Point mutations in a nanobody modelled against a Campylobacter RelE/ParE family toxin

A phenylalanine on one of the target's helices is the only aromatic residue in a site otherwise made of aliphatic, polar and charged side chains. The target is the toxin component of a RelE/ParE family toxin-antitoxin system from Campylobacter, and the binder is a nanobody (VHH). Every structure and outcome here comes from computation, so the verdicts reflect predicted interfaces and not measured affinities.

Target sequence: MNYEIIIDTKPNSFLKKLAKTTPKDFNKIDGFLKRLESIQEPLKLPNCTKLVAFSDNRYRWRLGNHRIIAIIAKNQIQIIHIAKRDEKTYG

Starting nanobody sequence: QVQLQESGGGLVMTGGSLRLSCAVSGRTFSSLAVAWFRQAPGKEREFVSGMIVRIGLPYSADSVKDRFTISRDKTKNTVYLQMNSLKPEDTAVYYCAARNKNLGPGEWPVENLEYWGQGTQVTVSS

Backbone model:
Amino acid sequence: MNYEIIIDTKPNSFLKKLAKTTPKDFNKIDGFLKRLESIQEPLKLPNCTKLVAFSDNRYRWRLGNHRIIAIIAKNQIQIIHIAKRDEKTYG
Amino acid sequence: QVQLQESGGGLVMTGGSLRLSCAVSGRTFSSLAVAWFRQAPGKEREFVSGMIVRIGLPYSADSVKDRFTISRDKTKNTVYLQMNSLKPEDTAVYYCAARNKNLGPGEWPVENLEYWGQGTQVTVSS
């Protein structure tokens, strides 16, 4: 089973802005989050990479022009950062 | 399947307040766009306020945006409509509606909503 998606304040504000300015990109990210909630092994998706430099079980998905970074707990995917791929690498 | 149940309607004096609740069944709550519509006697159903639930992004009709506030509680799978400074022209049946797909600005006509509650009566007396 399945993870609950939790979105921290900063990425949530990013998504609110994106929904107003670039709805196509917002809908793509939102659709991906829906998928993460429904699939059995979201960490095994081909666009997923574990960020091994961190000790806190941190993962990244690359999605179109964006990257999504989360900390994974037992039943939760905590989204801590969303950014365009042109921005500084977040590690 | 999405099921919606409204509550909180009733009789209130002009200038008063009510809070409507829309309980949403199932695990799809965060995936929904949820909206309140209302229908006064002899009128068509009209958009009041809506929300992209996952991110808490509200949209409101101009006629109510200064008096009504939409919110959600993800732990209770519930969307609220706080109605303040009520006027007789707010008298209507209020419906909760939802769609399992996001809606943007100006995308809240009745035909875009897939699931509907049975409605709750709000009556504002002079």

Residues are numbered sequentially along each chain, without an antibody numbering scheme. In the starting model, the nanobody's CDR2 loop supplies much of the interface. Its I52 lies against target F26, while I55 touches target N12, L15, K16 and F26 and makes a backbone hydrogen bond with N12. Binder L57 rests on target K16. Binder R54 runs along target I7 and L33 and forms salt bridges with D30 and E37. From CDR1, R27 meets target M1 and S31 meets target K34. From CDR3, N102 touches target F26 and hydrogen bonds to D30.

Each step makes one mutation in the nanobody and is compared with the baseline, meaning the best design up to that point.

The first step, N102→R in CDR3, is expected to hurt badly. The asparagine sits against target F26 and hydrogen bonds to D30, whereas the arginine variant cannot be placed reliably on the target at all. A positive charge near an aspartate looks attractive, but arginine is much longer than asparagine, and there may be too little room for it. The starting design remains the baseline.

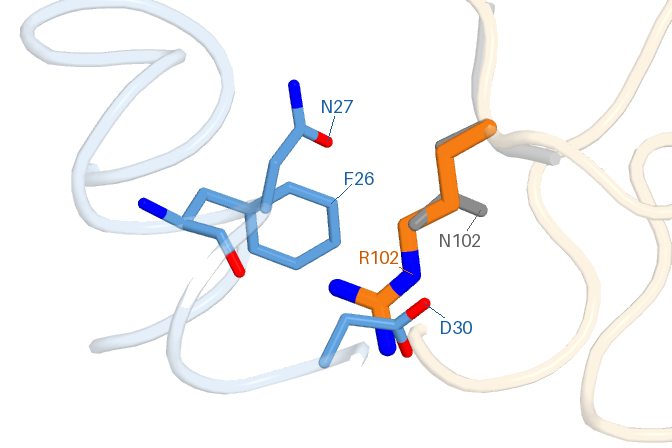
N102→R laid onto the earlier design's pose near target F26, N27 and D30, with the old side chain in gray, the new one in orange and target residues in blue. Here and below, any dashes link polar atoms that lie close in one sampled model; the text follows the consensus of the predictions, so the two can differ.

With S30→E in CDR1, the prediction is again a large loss. The serine only grazes target E37, and with glutamate in its place the model finds no convincing arrangement of the complex. Repulsion is a plausible cause, since the mutation brings a negative charge toward an acidic residue that already pairs with binder R54. The serine stays.

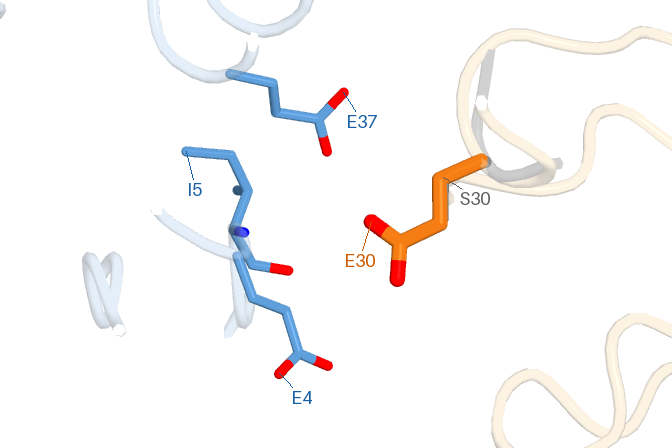
S30→E laid onto the earlier design's pose, with target E4, I5 and E37.

I52→T, in CDR2, is also expected to hurt severely. Isoleucine lies against the ring of target F26, and the threonine variant has no dependable binding geometry. Both side chains branch at the beta carbon, but threonine is shorter and carries a hydroxyl. The result suggests that the ring needs a fuller nonpolar surface here, and the mutation is dropped.

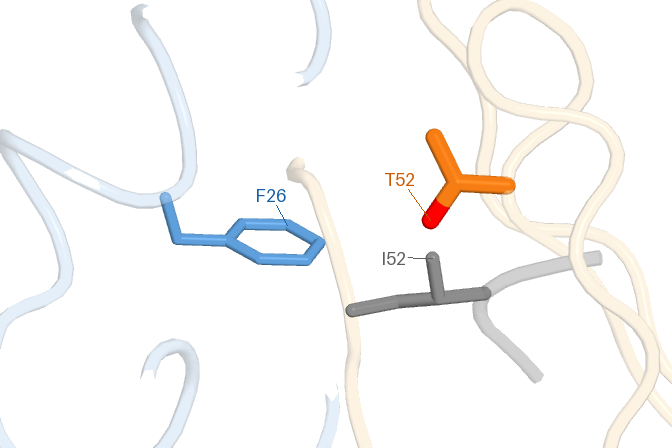
I52→T beside target F26.

The next step, P109→K in CDR3, is expected to help. Neither the proline nor the lysine keeps a steady contact with the target, so the contacts do not explain the gain. Replacing proline frees the backbone and might let the loop settle differently, though that is conjecture. K109 joins the baseline.

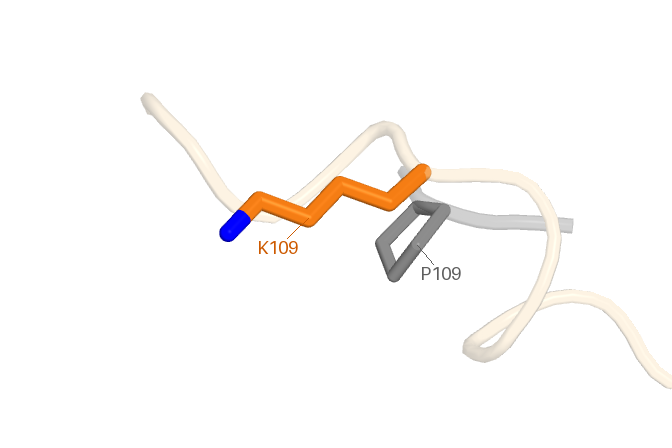
P109→K, with no target residue close enough to be drawn.

G104→F, also in CDR3, is expected to help as well. Glycine has no side chain and makes no lasting contact, while the phenylalanine reaches target A19, P23, F26 and N27. Alanine, proline and phenylalanine offer a largely nonpolar patch that suits an aromatic ring, and covering it is the likely source of the gain. The baseline now carries P109→K + G104→F.

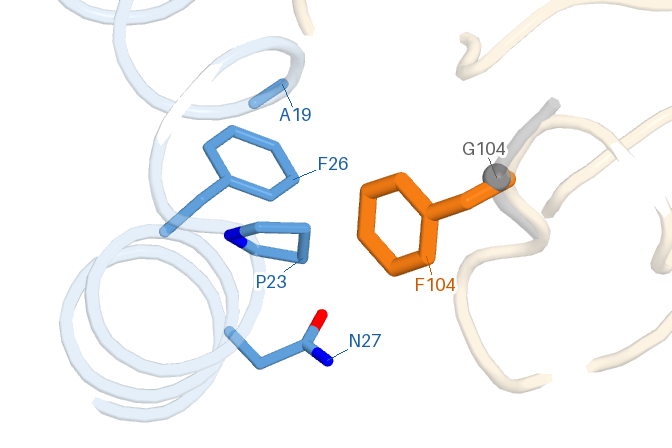
G104→F among target A19, P23, F26 and N27.

Back in CDR2, R54→Y is expected to hurt. Tyrosine preserves the arginine's contacts with target I7 and L33 and adds one with K34, but it cannot form the salt bridges to D30 and E37. Other contacts disappear too: binder I55 no longer nestles against target N12, binder N102 leaves F26, and binder F104 leaves A19. The charged tip of the arginine therefore seems to help seat the whole nanobody, and R54 is retained.

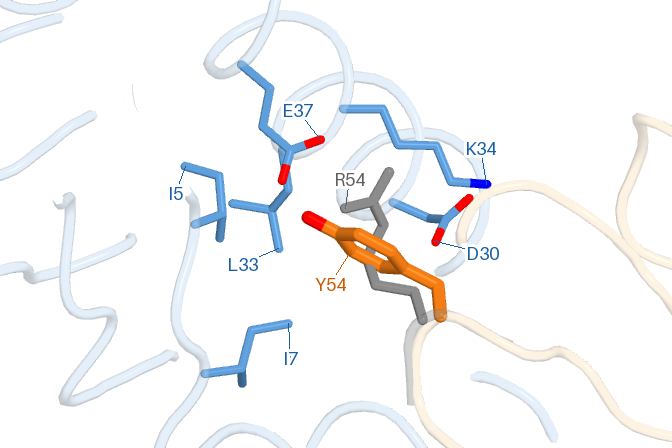
R54→Y with target I5, I7, D30, L33, K34 and E37.

V34→M, in CDR1, is expected to make little difference. Neither side chain engages the target in a sustained way, and one hydrophobic residue apparently substitutes for the other without disturbing the interface. The baseline keeps its valine.

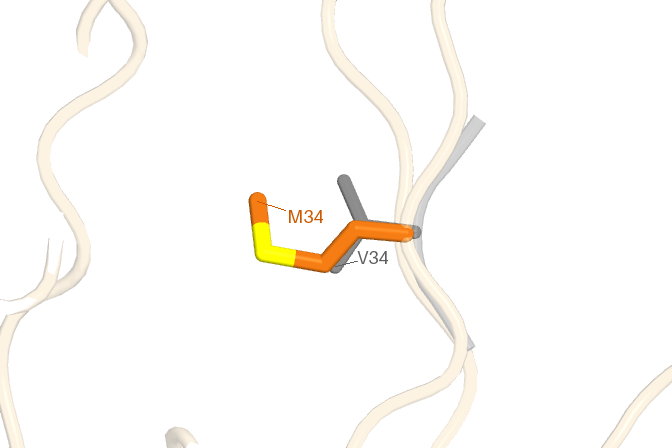
V34→M, with no target residue near enough to appear.

The mutation R54→A is expected to hurt greatly. Alanine gives up both the salt bridges and the nonpolar contacts with target I7 and L33, leaving only a faint touch on D30. Read alongside the milder loss with tyrosine, this suggests that arginine does two jobs: its long stem covers hydrophobic surface, and its tip pairs with the acids. Tyrosine can do the first and alanine neither. The baseline is unchanged.

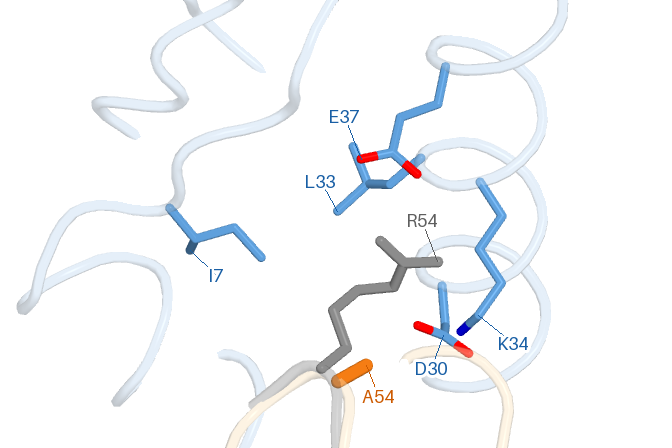
R54→A with target I7, D30, L33, K34 and E37.

A large loss is also predicted for N102→W. In the current baseline the asparagine touches target F26 and hydrogen bonds to both N27 and D30, but with tryptophan the model no longer settles on a trustworthy complex. An aromatic neighbor for F26 is evidently not enough. Arginine and tryptophan differ widely in chemistry and are both large, which points to a limit on size at this position. The asparagine stays for this step.

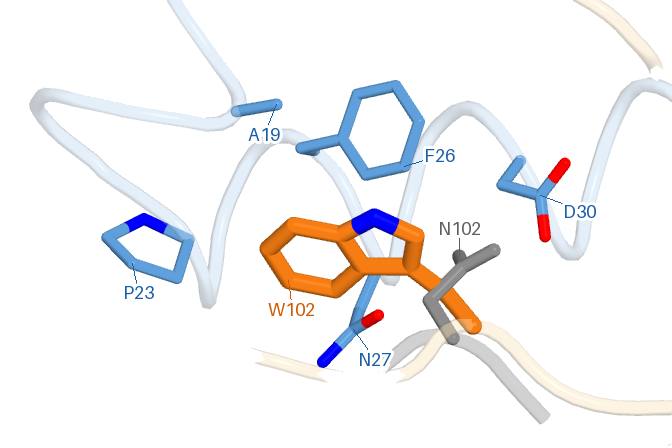
N102→W near target A19, P23, F26, N27 and D30.

F104→H is expected to hurt markedly. Histidine keeps the contact with target P23 and makes a hydrogen bond to N27, but loses the phenylalanine's contacts with A19 and F26. The smaller, more polar ring probably covers the nonpolar patch too poorly for a hydrogen bond to compensate. The mutation is not carried forward.

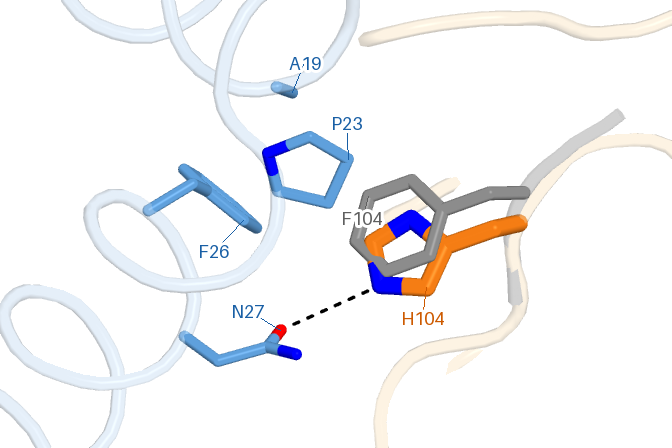
F104→H with target A19, P23, F26 and N27.

For F104→S, the expected harm is similarly large. Where phenylalanine spans target A19, P23, F26 and N27, serine only brushes P23. Glycine, histidine and serine all fare worse than phenylalanine here, consistent with a position that rewards a large hydrophobic side chain. F104 remains.

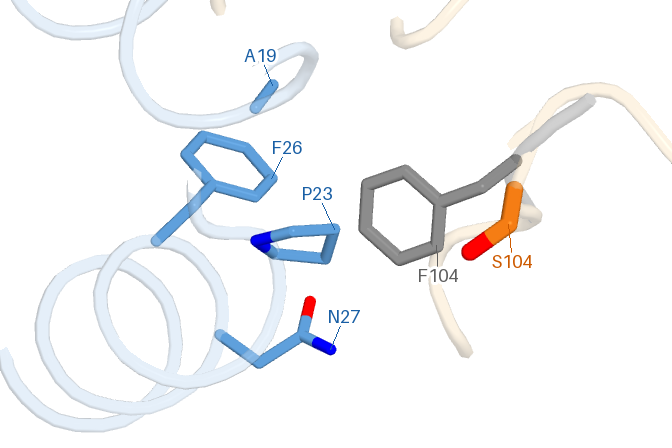
F104→S with target A19, P23, F26 and N27.

In CDR2, L57→P is expected to hurt a great deal. Leucine rests against target K16, whose side chain has a long nonpolar stem, and the proline variant yields no reliable placement on the target. Proline restricts the backbone and removes its amide hydrogen, so it may distort the loop that also carries binder I52, R54 and I55. It is discarded.

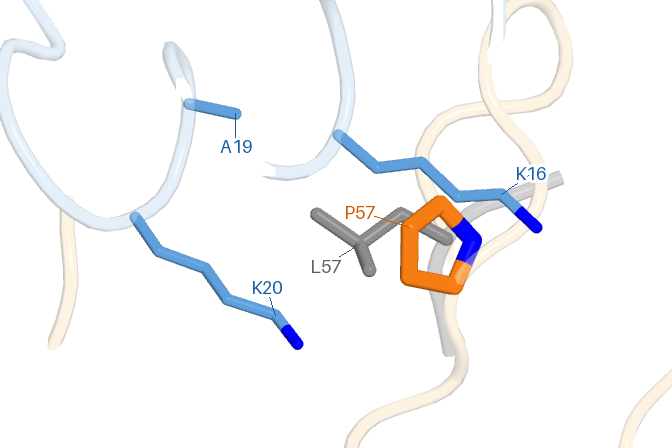
L57→P laid onto the earlier design's pose, with target K16, A19 and K20.

L57→D is likewise expected to hurt heavily. The aspartate still lies against target K16, as leucine does, but no salt bridge appears despite the opposite charges. The contacts alone do not account for so large a loss. One possibility is that a short, charged side chain gives up water beside the lysine's stem without reaching its amino group. The baseline keeps leucine.

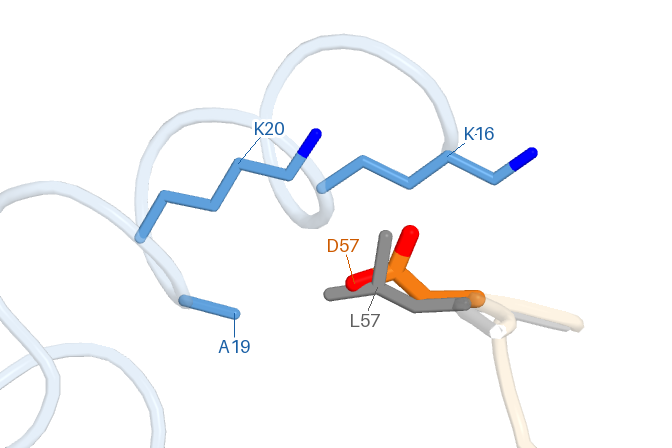
L57→D with target K16, A19 and K20.

With L57→Q, no appreciable change is expected. Glutamine trades the leucine's close contact with target K16 for glancing contacts with K16 and K20. Firm hydrophobic contact thus seems dispensable here, and the losses with proline and aspartate more likely reflect backbone constraint and an ill-placed charge. As there is no clear gain, L57 stays.

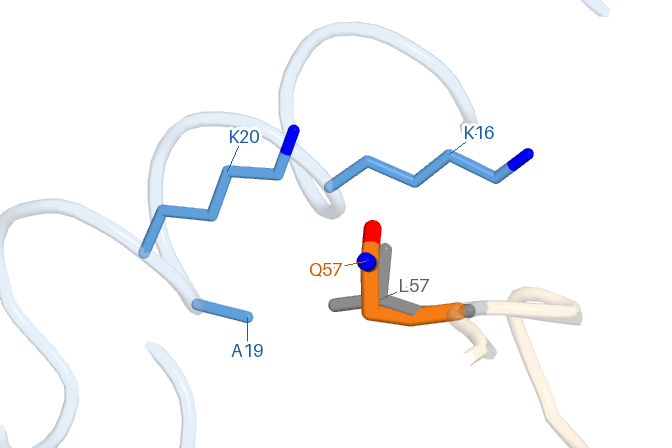
L57→Q with target K16, A19 and K20.

N100→Y, in CDR3, is expected to leave binding about the same. The asparagine lightly touches target K34, and the tyrosine variant makes a backbone hydrogen bond with that residue. Such a bond does not require an aromatic ring, which may be why the larger side chain brings no evident benefit. N100 is kept.

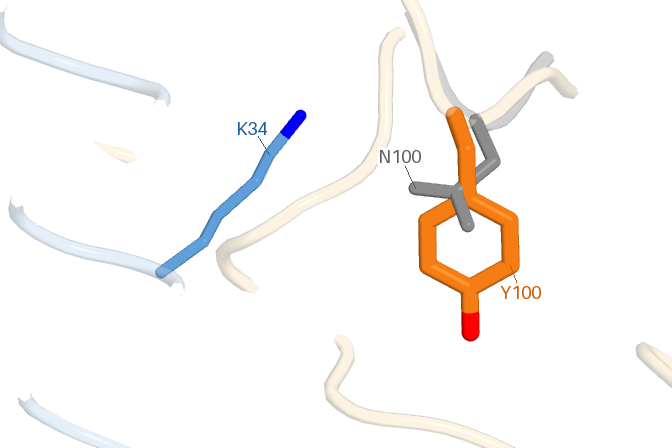
N100→Y beside target K34.

N102→P is expected to help. Proline gives up the asparagine's hydrogen bonds to target N27 and D30, keeps the contact with F26 and sits snugly against D30. Those hydrogen bonds are therefore not essential in the model. A compact residue fits the size limit inferred from arginine and tryptophan, and the rigid ring may also steady the loop near binder F104. P102 enters the baseline.

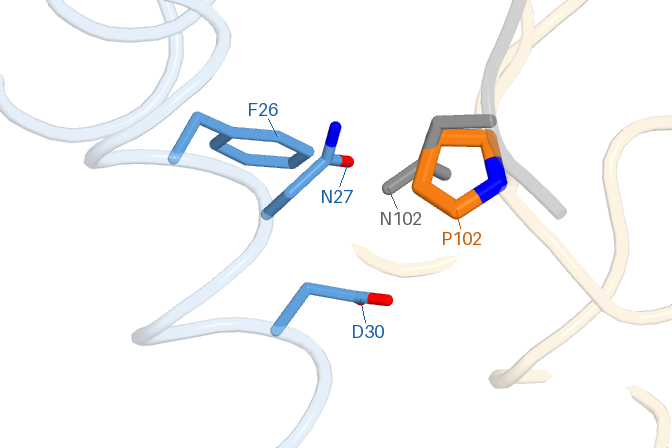
N102→P with target F26, N27 and D30.

The best design overall is P109→K + G104→F + N102→P, with all its mutations in CDR3. It is predicted to bind far better than the starting nanobody, and its interface is modelled with confidence. The original CDR2 contacts persist, as does that of binder S31 with target K34. Binder N100 makes a backbone hydrogen bond with K34 even without the tyrosine.

Final nanobody sequence: QVQLQESGGGLVMTGGSLRLSCAVSGRTFSSLAVAWFRQAPGKEREFVSGMIVRIGLPYSADSVKDRFTISRDKTKNTVYLQMNSLKPEDTAVYYCAARNKPLFPGEWKVENLEYWGQGTQVTVSS

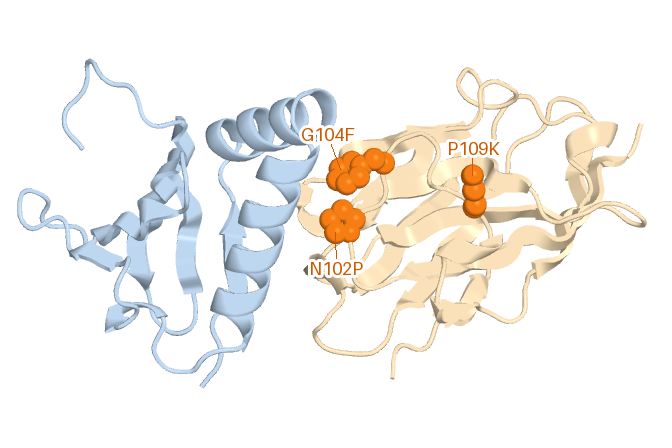
The whole final complex, with the target in pale blue, the binder in pale orange and the side chains that differ from the start as orange spheres.

The predictions favor a binder that surrounds target F26 with nonpolar side chains of the right size. That means isoleucine at binder position 52, a compact proline at 102, and a large hydrophobic ring at 104 that extends over target A19, P23 and N27. Binder I55 also touches F26 and reaches target N12, L15 and K16, although no mutation tests it. At position 54, the predictions favor arginine, which both covers target I7 and L33 and pairs with D30 and E37. Position 57, beside target K16, accepts leucine or glutamine, and lysine is preferred to proline at 109 for reasons the contacts do not reveal.

The changes to avoid, on these predictions, are bulky residues at binder position 102, smaller polar ones at 52 or 104, loss of the positive charge at 54, glutamate at 30 near target E37, and proline or aspartate at 57.